# Varying a nanobody against an ASCH domain-containing protein

The target was an ASCH domain-containing protein from Actinomycetes: MTERRINIRKPYFDLIKNGVKTVEVRVGYPGMRKIAAGQVLVFRSGDESCRTEVVKVVEYPSFEAMADAEDIAAIGGDMGRGELLAACRDIYPPEKEALGVLAIHLRRPTT

The starting nanobody, numbered sequentially along its chain, was: EVQLVESGGGLVQPGRSLTLSCAASGFIFRAYFMGWYRQAPGKQRELVAAIRSKHIYYADSVKGRFTISRDNAKNSIYLQMNSLRPEDTALYYCAREQMHSDSEDGLYWGQGTQVTVSS

The predicted pose of the binder on its target:
């Protein structure tokens, strides 16, 4: 199983490291669609890294559909539905959302 | 347009305190981690503290001395800096973090406010 490295901002890195964030949200770029259950994702922030394993990937037609189905706390920690949607839409405009919304479920090997 | 305006910097003696403020506009404030970065002469910019709701981060070098706080009604964050040391001398920047690193434009900065700790 090949490892894939993903850079992430320090505060969100800490949420993954602490086990608060167990779902990573991306849009359906071809490269992202290759991520599958059993793959190792190594999140990096500066000199720190955190290994995770993909449990499953769930696709949604929109951020709203994802927010209705997923545990919002697992995506962003102490974040409300409106806050999650605003954060996602700030990163991804509607044409990127239309590629499909991927909820990548992660586990820590040591949790 | 995202705007972040820092204030509260100054020249203070070692052991004294300062409070930095950052006023934010142009985005849904409560949705984001907000943070304070600092850059000393000849050094790389470092994250000092960050806050979103109950999730708070402090750099080891300031833990126990600095307190970050947030007022969503005023779209503002604050950094209470106690027991200041000469090594805290730096330009302090208010920053907005995005949820993940897939975007190269995930971090917005203000212009900075200078803190100088000297006798």

Every structure and binding effect described here was predicted by computation, and none was measured.

## The CDR2 and CDR3 loops

In round 1, predicted binding to the target under K54->N + Q98->Y was impaired. In the binder, K54 of CDR2 had rested against target D78, while Q98 of CDR3 had only grazed target R9 and Y12. The variant could not be placed reliably, so neither replacement could be singled out. The starting design remained the running best.

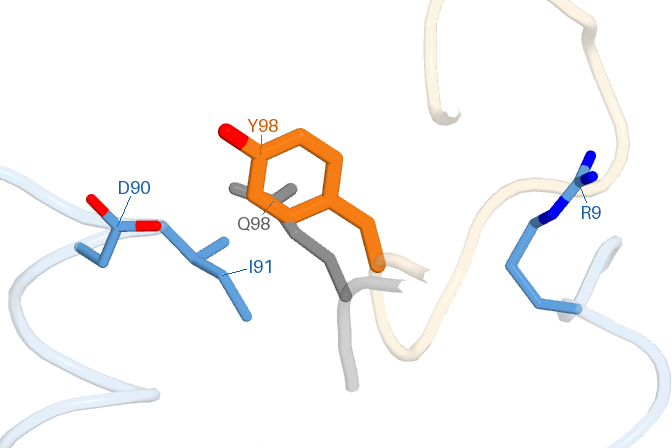
Q98->Y near target R9, D90 and I91, with the old side chain gray, the new one orange and target residues blue. The close-ups each come from a single predicted structure, whose polar contacts are dashed; the text follows the consensus of the predictions, so the two can differ.

Round 2's prediction suggested that R52->M, when placed in the running best, was unfavorable to binding. This CDR2 arginine had hydrogen-bonded to the backbone of target G76 and lain against target M79. No dependable structure emerged, but methionine cannot donate that hydrogen bond, a plausible reason for the loss.

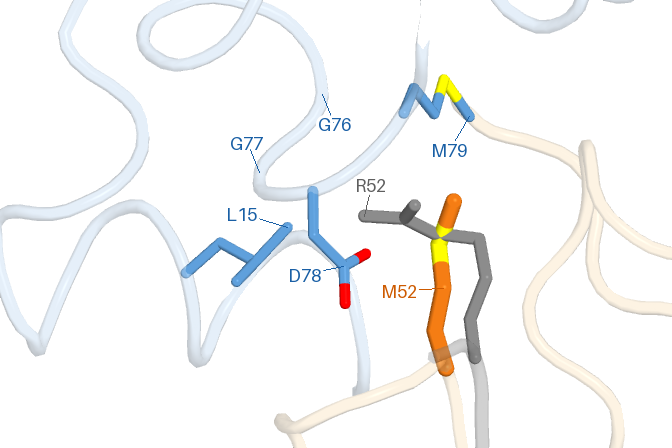
R52->M beside target G76, G77, D78 and M79.

Following H100->G + S101->D in round 3, the binder was expected to bind the target less tightly. In CDR3, H100 had touched target R26 and hydrogen-bonded to target Y92, and S101 had bonded to the backbone of target N7. Glycine removes the ring and loosens a loop, but with paired replacements and an uncertain binding mode, the cause stayed open.

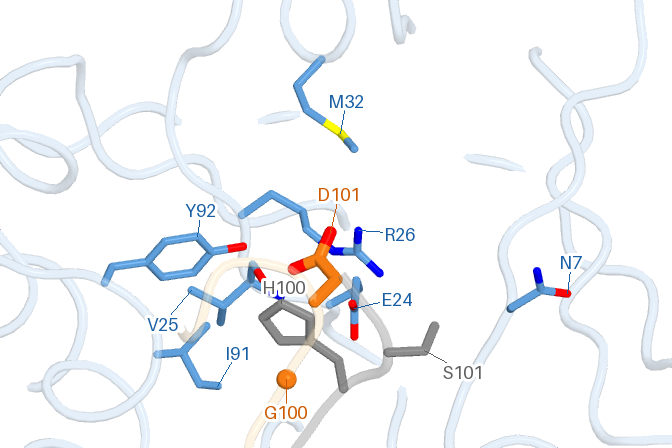
H100->G + S101->D, laid onto the earlier design's pose, near target N7, R26 and Y92.

## Around target D90 and R9

In the Y32->F variant of round 4, the modelled bond with the target was far stronger than in the running best. The CDR1 tyrosine had hydrogen-bonded to target D90, whereas phenylalanine settled against A87 and D90 on the target helix. Elsewhere, binder H55 gained contact with target G77, and binder S101 and D102 lost their hydrogen bonds to target N7 and Y92.

A hydroxyl must shed water to enter an interface, and its new hydrogen bond does not always repay that cost. This may be why a plain ring suited the site. The variant became the running best.

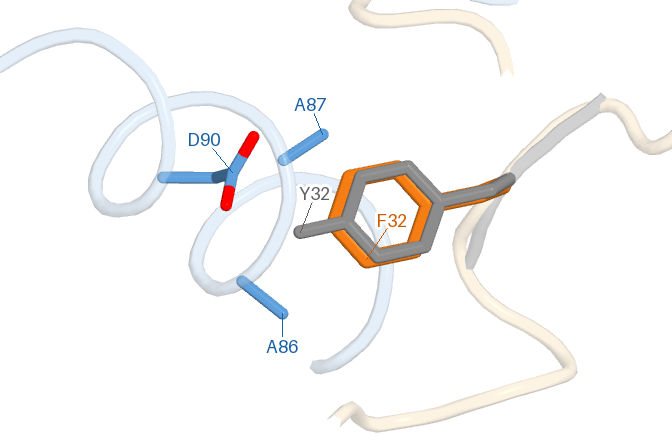
Y32->F beside target A86, A87 and D90.

Round 5 tried E97->L, and predicted affinity was greatly diminished versus the running best. The CDR3 glutamate had formed a salt bridge with target R9 and touched target P11. The variant gave no trustworthy structure, but leucine presumably gave up the charge pairing with nothing in this design to make up for it.

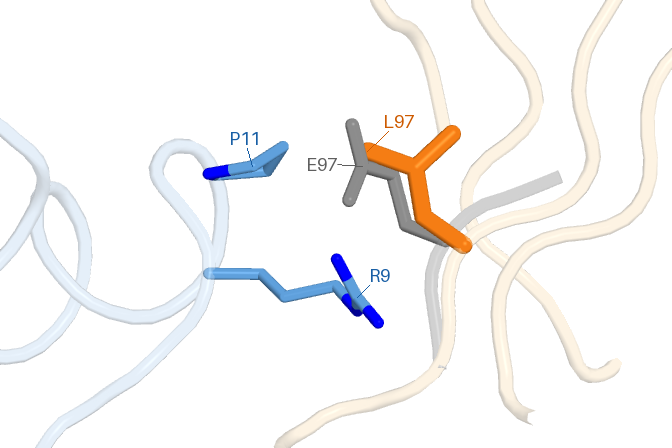
E97->L with target R9 and P11.

Against the target, the Q98->R variant of round 6 was predicted to perform about on par with the running best. Glutamine had only skimmed target R9, Y12 and D90. Arginine lay against target D90, forming a salt bridge and a hydrogen bond to its backbone. The cost of immobilizing a long, hydrated side chain may have offset these contacts, and the replacement was not adopted in this round.

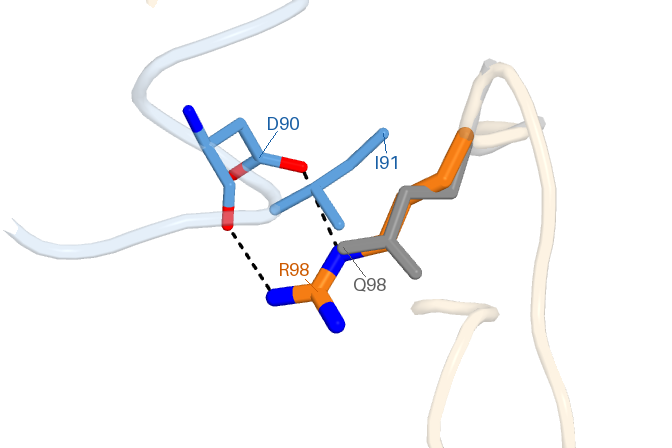
Q98->R with target D90 and I91.

## CDR2 and the target loop from G77 to M79

In round 7, computed binding under R52->Y + R96->G was severely impaired. In the running best, R52 had hydrogen-bonded to the backbone of target G76 and D78, and R96 of CDR3 had formed a salt bridge with target D90. The variant found no convincing position, and the loss of either arginine could have been responsible.

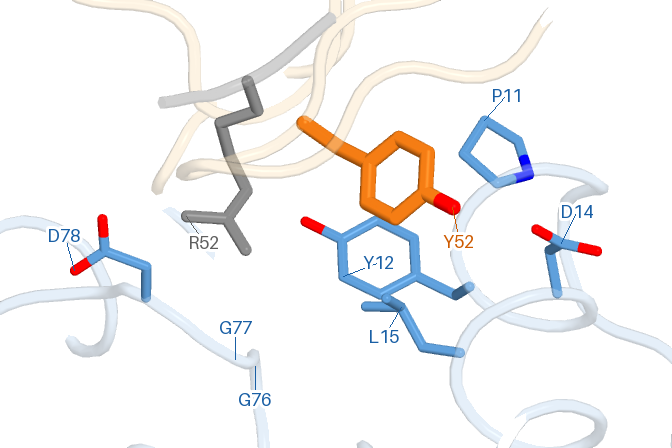
R52->Y, laid onto the earlier design's pose, near target L15, G76 and D78.

It seemed from the round 8 prediction that R52->E + D102->F was highly unfavorable to binding. D102 of CDR3 had held no stable contact in the running best, whereas glutamate at binder position 52 would remove a hydrogen-bond donor and bring negative charge near target D78. That made R52->E the likelier cause, although there was no reliable structure and neither replacement was tested alone.

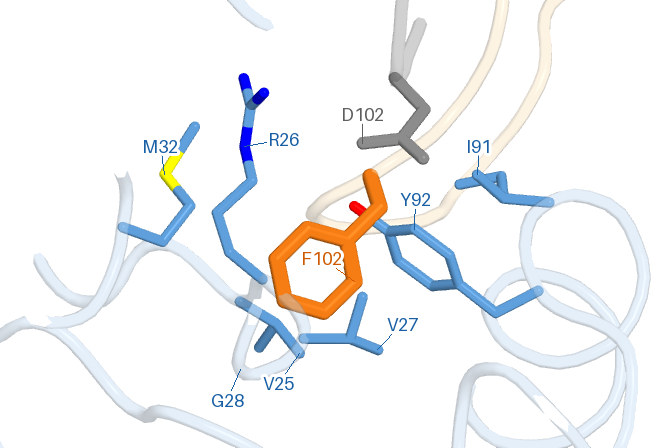
D102->F, laid onto the earlier design's pose, near target R26, I91 and Y92.

Following R52->L + H55->Y in round 9, the binder was predicted to hold the target less tightly. Leucine merely brushed target G76, without the arginine's hydrogen bonds. Nearby in CDR2, tyrosine kept the histidine's contacts with target L15 and G77 and reached target V20, but lost its contact and backbone hydrogen bond with target D78. Binder K54 also left that aspartate, suggesting a looser hold on the whole loop.

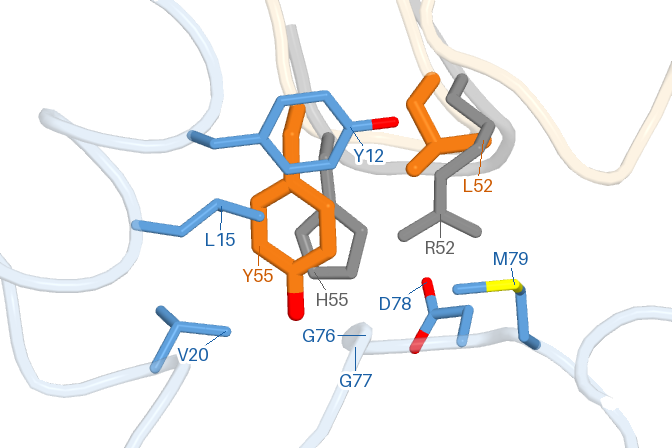
R52->L + H55->Y among target L15, V20, G76 and D78.

In the H55->Y + Q98->R variant of round 10, the predicted bond with the target was stronger than in the running best. With R52 in place, binder Y55 reached target V20 while keeping the contacts with target L15, G77 and D78, including the backbone hydrogen bond. Binder R98 again paired with target D90, and binder K54 lost contact with target D78.

Because Q98->R alone had made little difference, the gain pointed to the tyrosine, alone or together with R98. Its larger ring probably covered the hydrophobic patch better while still offering a polar group. Both replacements were carried forward.

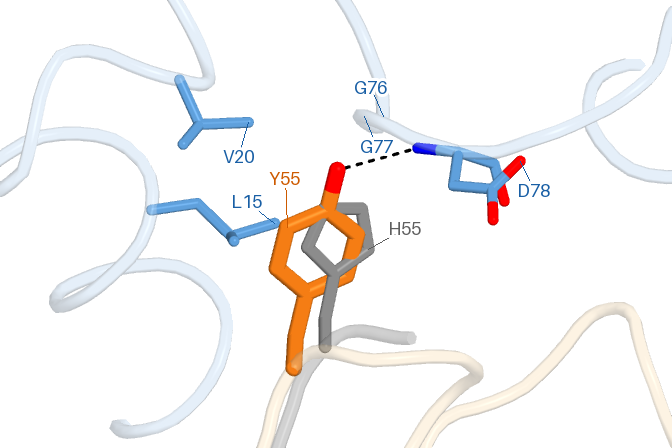
H55->Y with target L15, V20, G77 and D78.

Round 11 brought A31->L + R52->G, and computed affinity fell far below that of the running best. A31 of CDR1 had sat against target E83, where leucine might have been crowded, and glycine could not replace the arginine's bonds to target G76 and D78. Without a credible model of the complex, the effects could not be separated.

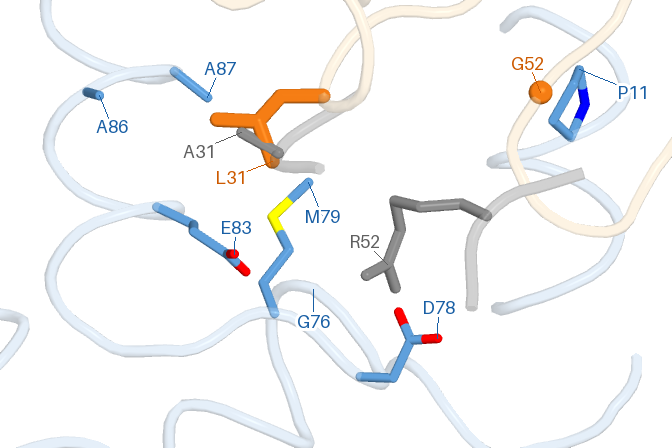
A31->L + R52->G near target G76, D78 and E83.

## The target stretch from N7 to V20

The S101->P variant of round 12 performed about as well as the running best in the prediction. Serine, which in the running best again hydrogen-bonded to the backbone of target N7, gave way to a proline resting on target N7 and I8. The hydrogen bond thus appeared replaceable, but proline was not kept.

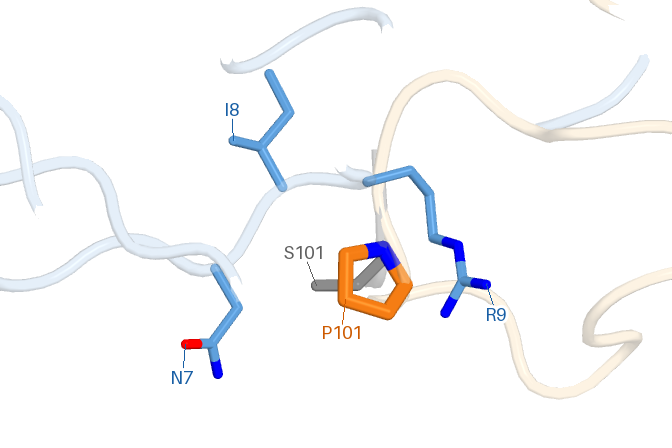
S101->P beside target N7, I8 and R9.

In round 13, modelled binding under Y55->H + M99->V was sharply impaired. M99 of CDR3 had nestled among target Y12, A87, C88 and I91, a largely hydrophobic site that the shorter, branched valine would probably underfill. Histidine at binder position 55 had earlier fallen short of target V20. The variant's placement was uncertain, and both replacements may have contributed.

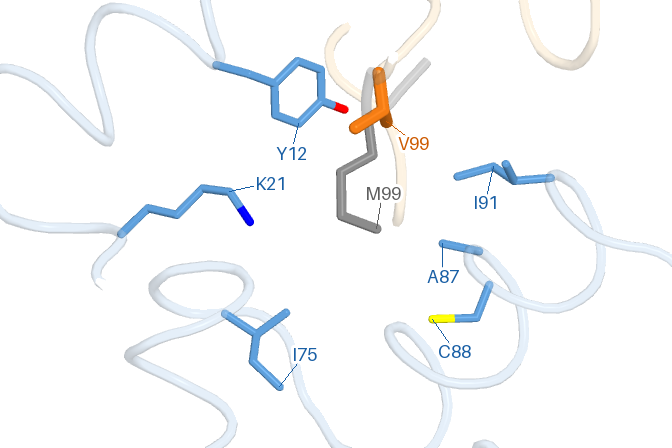
M99->V among target Y12, A87, C88 and I91.

In round 14, Y57->D + S101->V, when placed in the running best, appeared strongly unfavorable to predicted binding. Y57 of CDR2 had leaned on target K10, whereas aspartate sat against target D14, where like charges would be expected to repel. Valine lost the serine's hydrogen bond to target N7 and made no lasting contact. Either could have added to the drop.

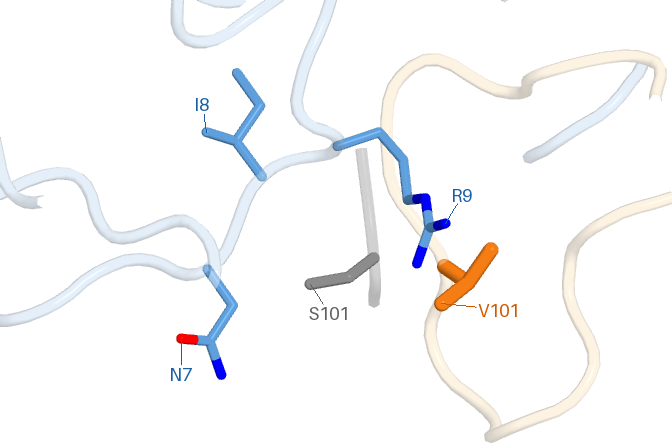
S101->V near target N7, I8 and R9.

Following Y55->F + L107->Q in round 15, the binder was expected to bind less tightly. Phenylalanine touched the same target residues as tyrosine but lacked the hydrogen bond to the backbone of target D78. In CDR3, glutamine exchanged the leucine's packing against target R9 for a hydrogen bond. Either the missing hydroxyl or the lost nonpolar contact may have mattered, and the running best stood.

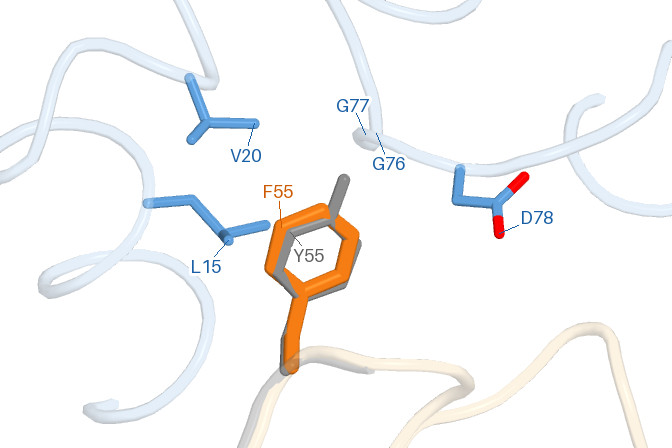
Y55->F with target L15, V20, G77 and D78.

Against the target, the Y57->S + S101->D variant of round 16 was predicted to perform better than the running best. Binder S57 kept contact with target K10 and hydrogen-bonded to target D14. Binder D101 lay along target N7 and I8 and formed a salt bridge with target R9, while I28 of CDR1 lost contact with target A86.

Each new side chain complemented a nearby charge, so neither could take sole credit. Both were carried forward. S101->D had also been part of the losing pair in round 3, a reminder that a poor pair does not rule out each of its members.

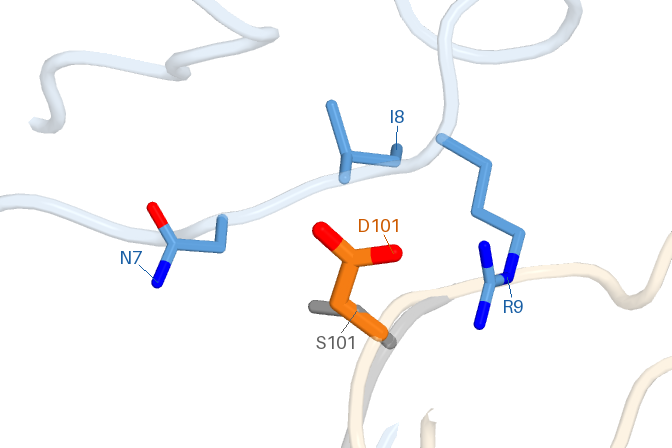
S101->D beside target N7, I8 and R9.

Round 17 tried E97->F, and predicted affinity improved over the running best. By then the glutamate touched only target P11 and no longer formed a salt bridge with target R9. Phenylalanine lay against both residues, and flat aromatic rings generally pack well on arginine and proline.

Binder D101 now supplied a partner for target R9, which may have freed position 97 from the role it had in round 5. Leucine was not retested, so the effects of background and side chain remained entangled. The variant became the running best.

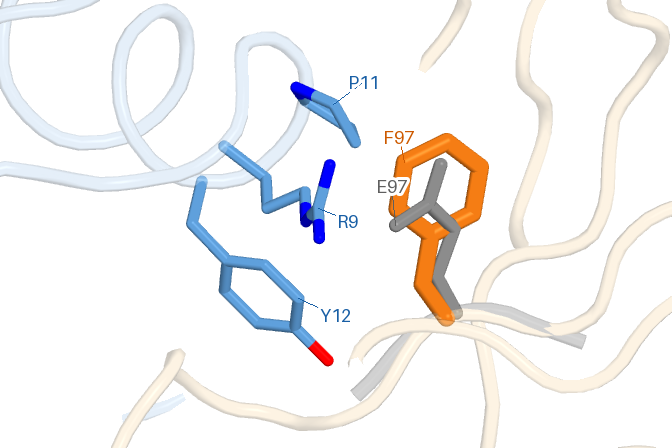
E97->F with target R9, P11 and Y12.

In the Y58->R + F97->V variant of round 18, the computed bond with the target was weaker than in the running best. Position 58 of CDR2 only grazed target K10 with either side chain, valine still touched target R9 and P11, and binder S57 lost contact with target K10. Valine's smaller surface may have mattered, but the contacts did not clearly explain the result. Neither replacement was kept.

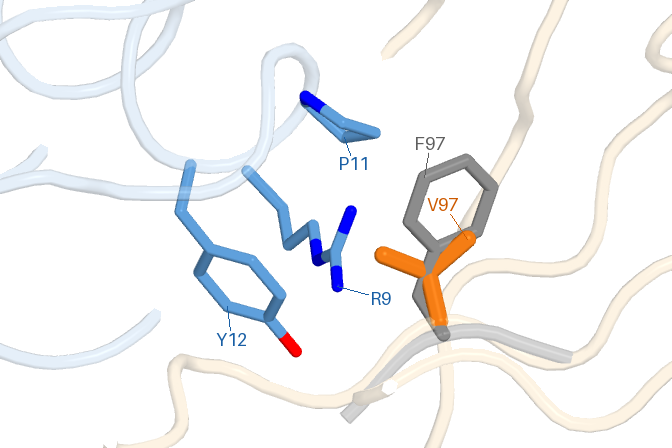
F97->V with target R9, P11 and Y12.

## The whole interface

The overall best was the round 17 design, which was predicted to bind far better than the start. It carried Y32->F + H55->Y + Y57->S + E97->F + Q98->R + S101->D.

Its sequence was: EVQLVESGGGLVQPGRSLTLSCAASGFIFRAFFMGWYRQAPGKQRELVAAIRSKYISYADSVKGRFTISRDNAKNSIYLQMNSLRPEDTALYYCARFRMHDDSEDGLYWGQGTQVTVSS

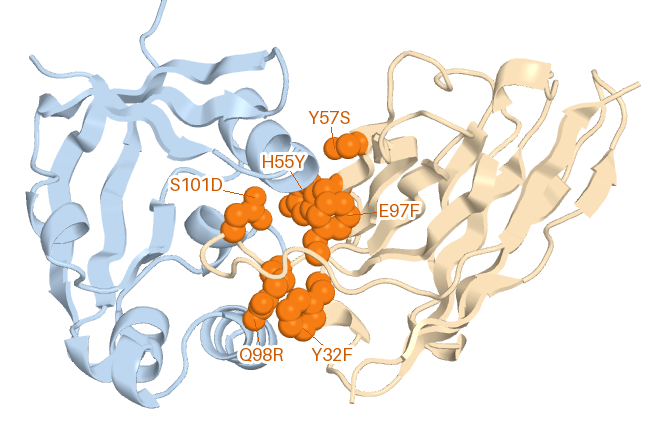
The final complex, with the target pale blue, the binder pale orange and side chains that differ from the start as orange spheres.

The predictions favored a binder with aromatic and hydrophobic side chains against the target's helices: F32 on target A87 and D90, F33 on target P11, Y12 and L15, and M99 among target Y12, C88 and I91. At the target loop around D78, they favored hydrogen bonding from binder R52, S53 and Y55, with the tyrosine ring also covering target L15 and V20. Binder H100 held the patch at target R26 and Y92.

Target charges had complementary partners in the best model. Binder R30 met target E83, binder S57 met target D14, and binder R96 and R98 met target D90, although R98 alone brought no clear gain. Target R9 paired with binder D101 and was flanked by binder F97 and L107.

The predictions disfavored every variant that replaced binder R52, as well as tyrosine at binder position 32 and leucine at 97 while the glutamate there was the charge partner of target R9. On the weaker evidence of paired replacements, they also argued against an acid at binder position 57, loss of the hydroxyl at 55, and small side chains at 96, 97, 99 or 100.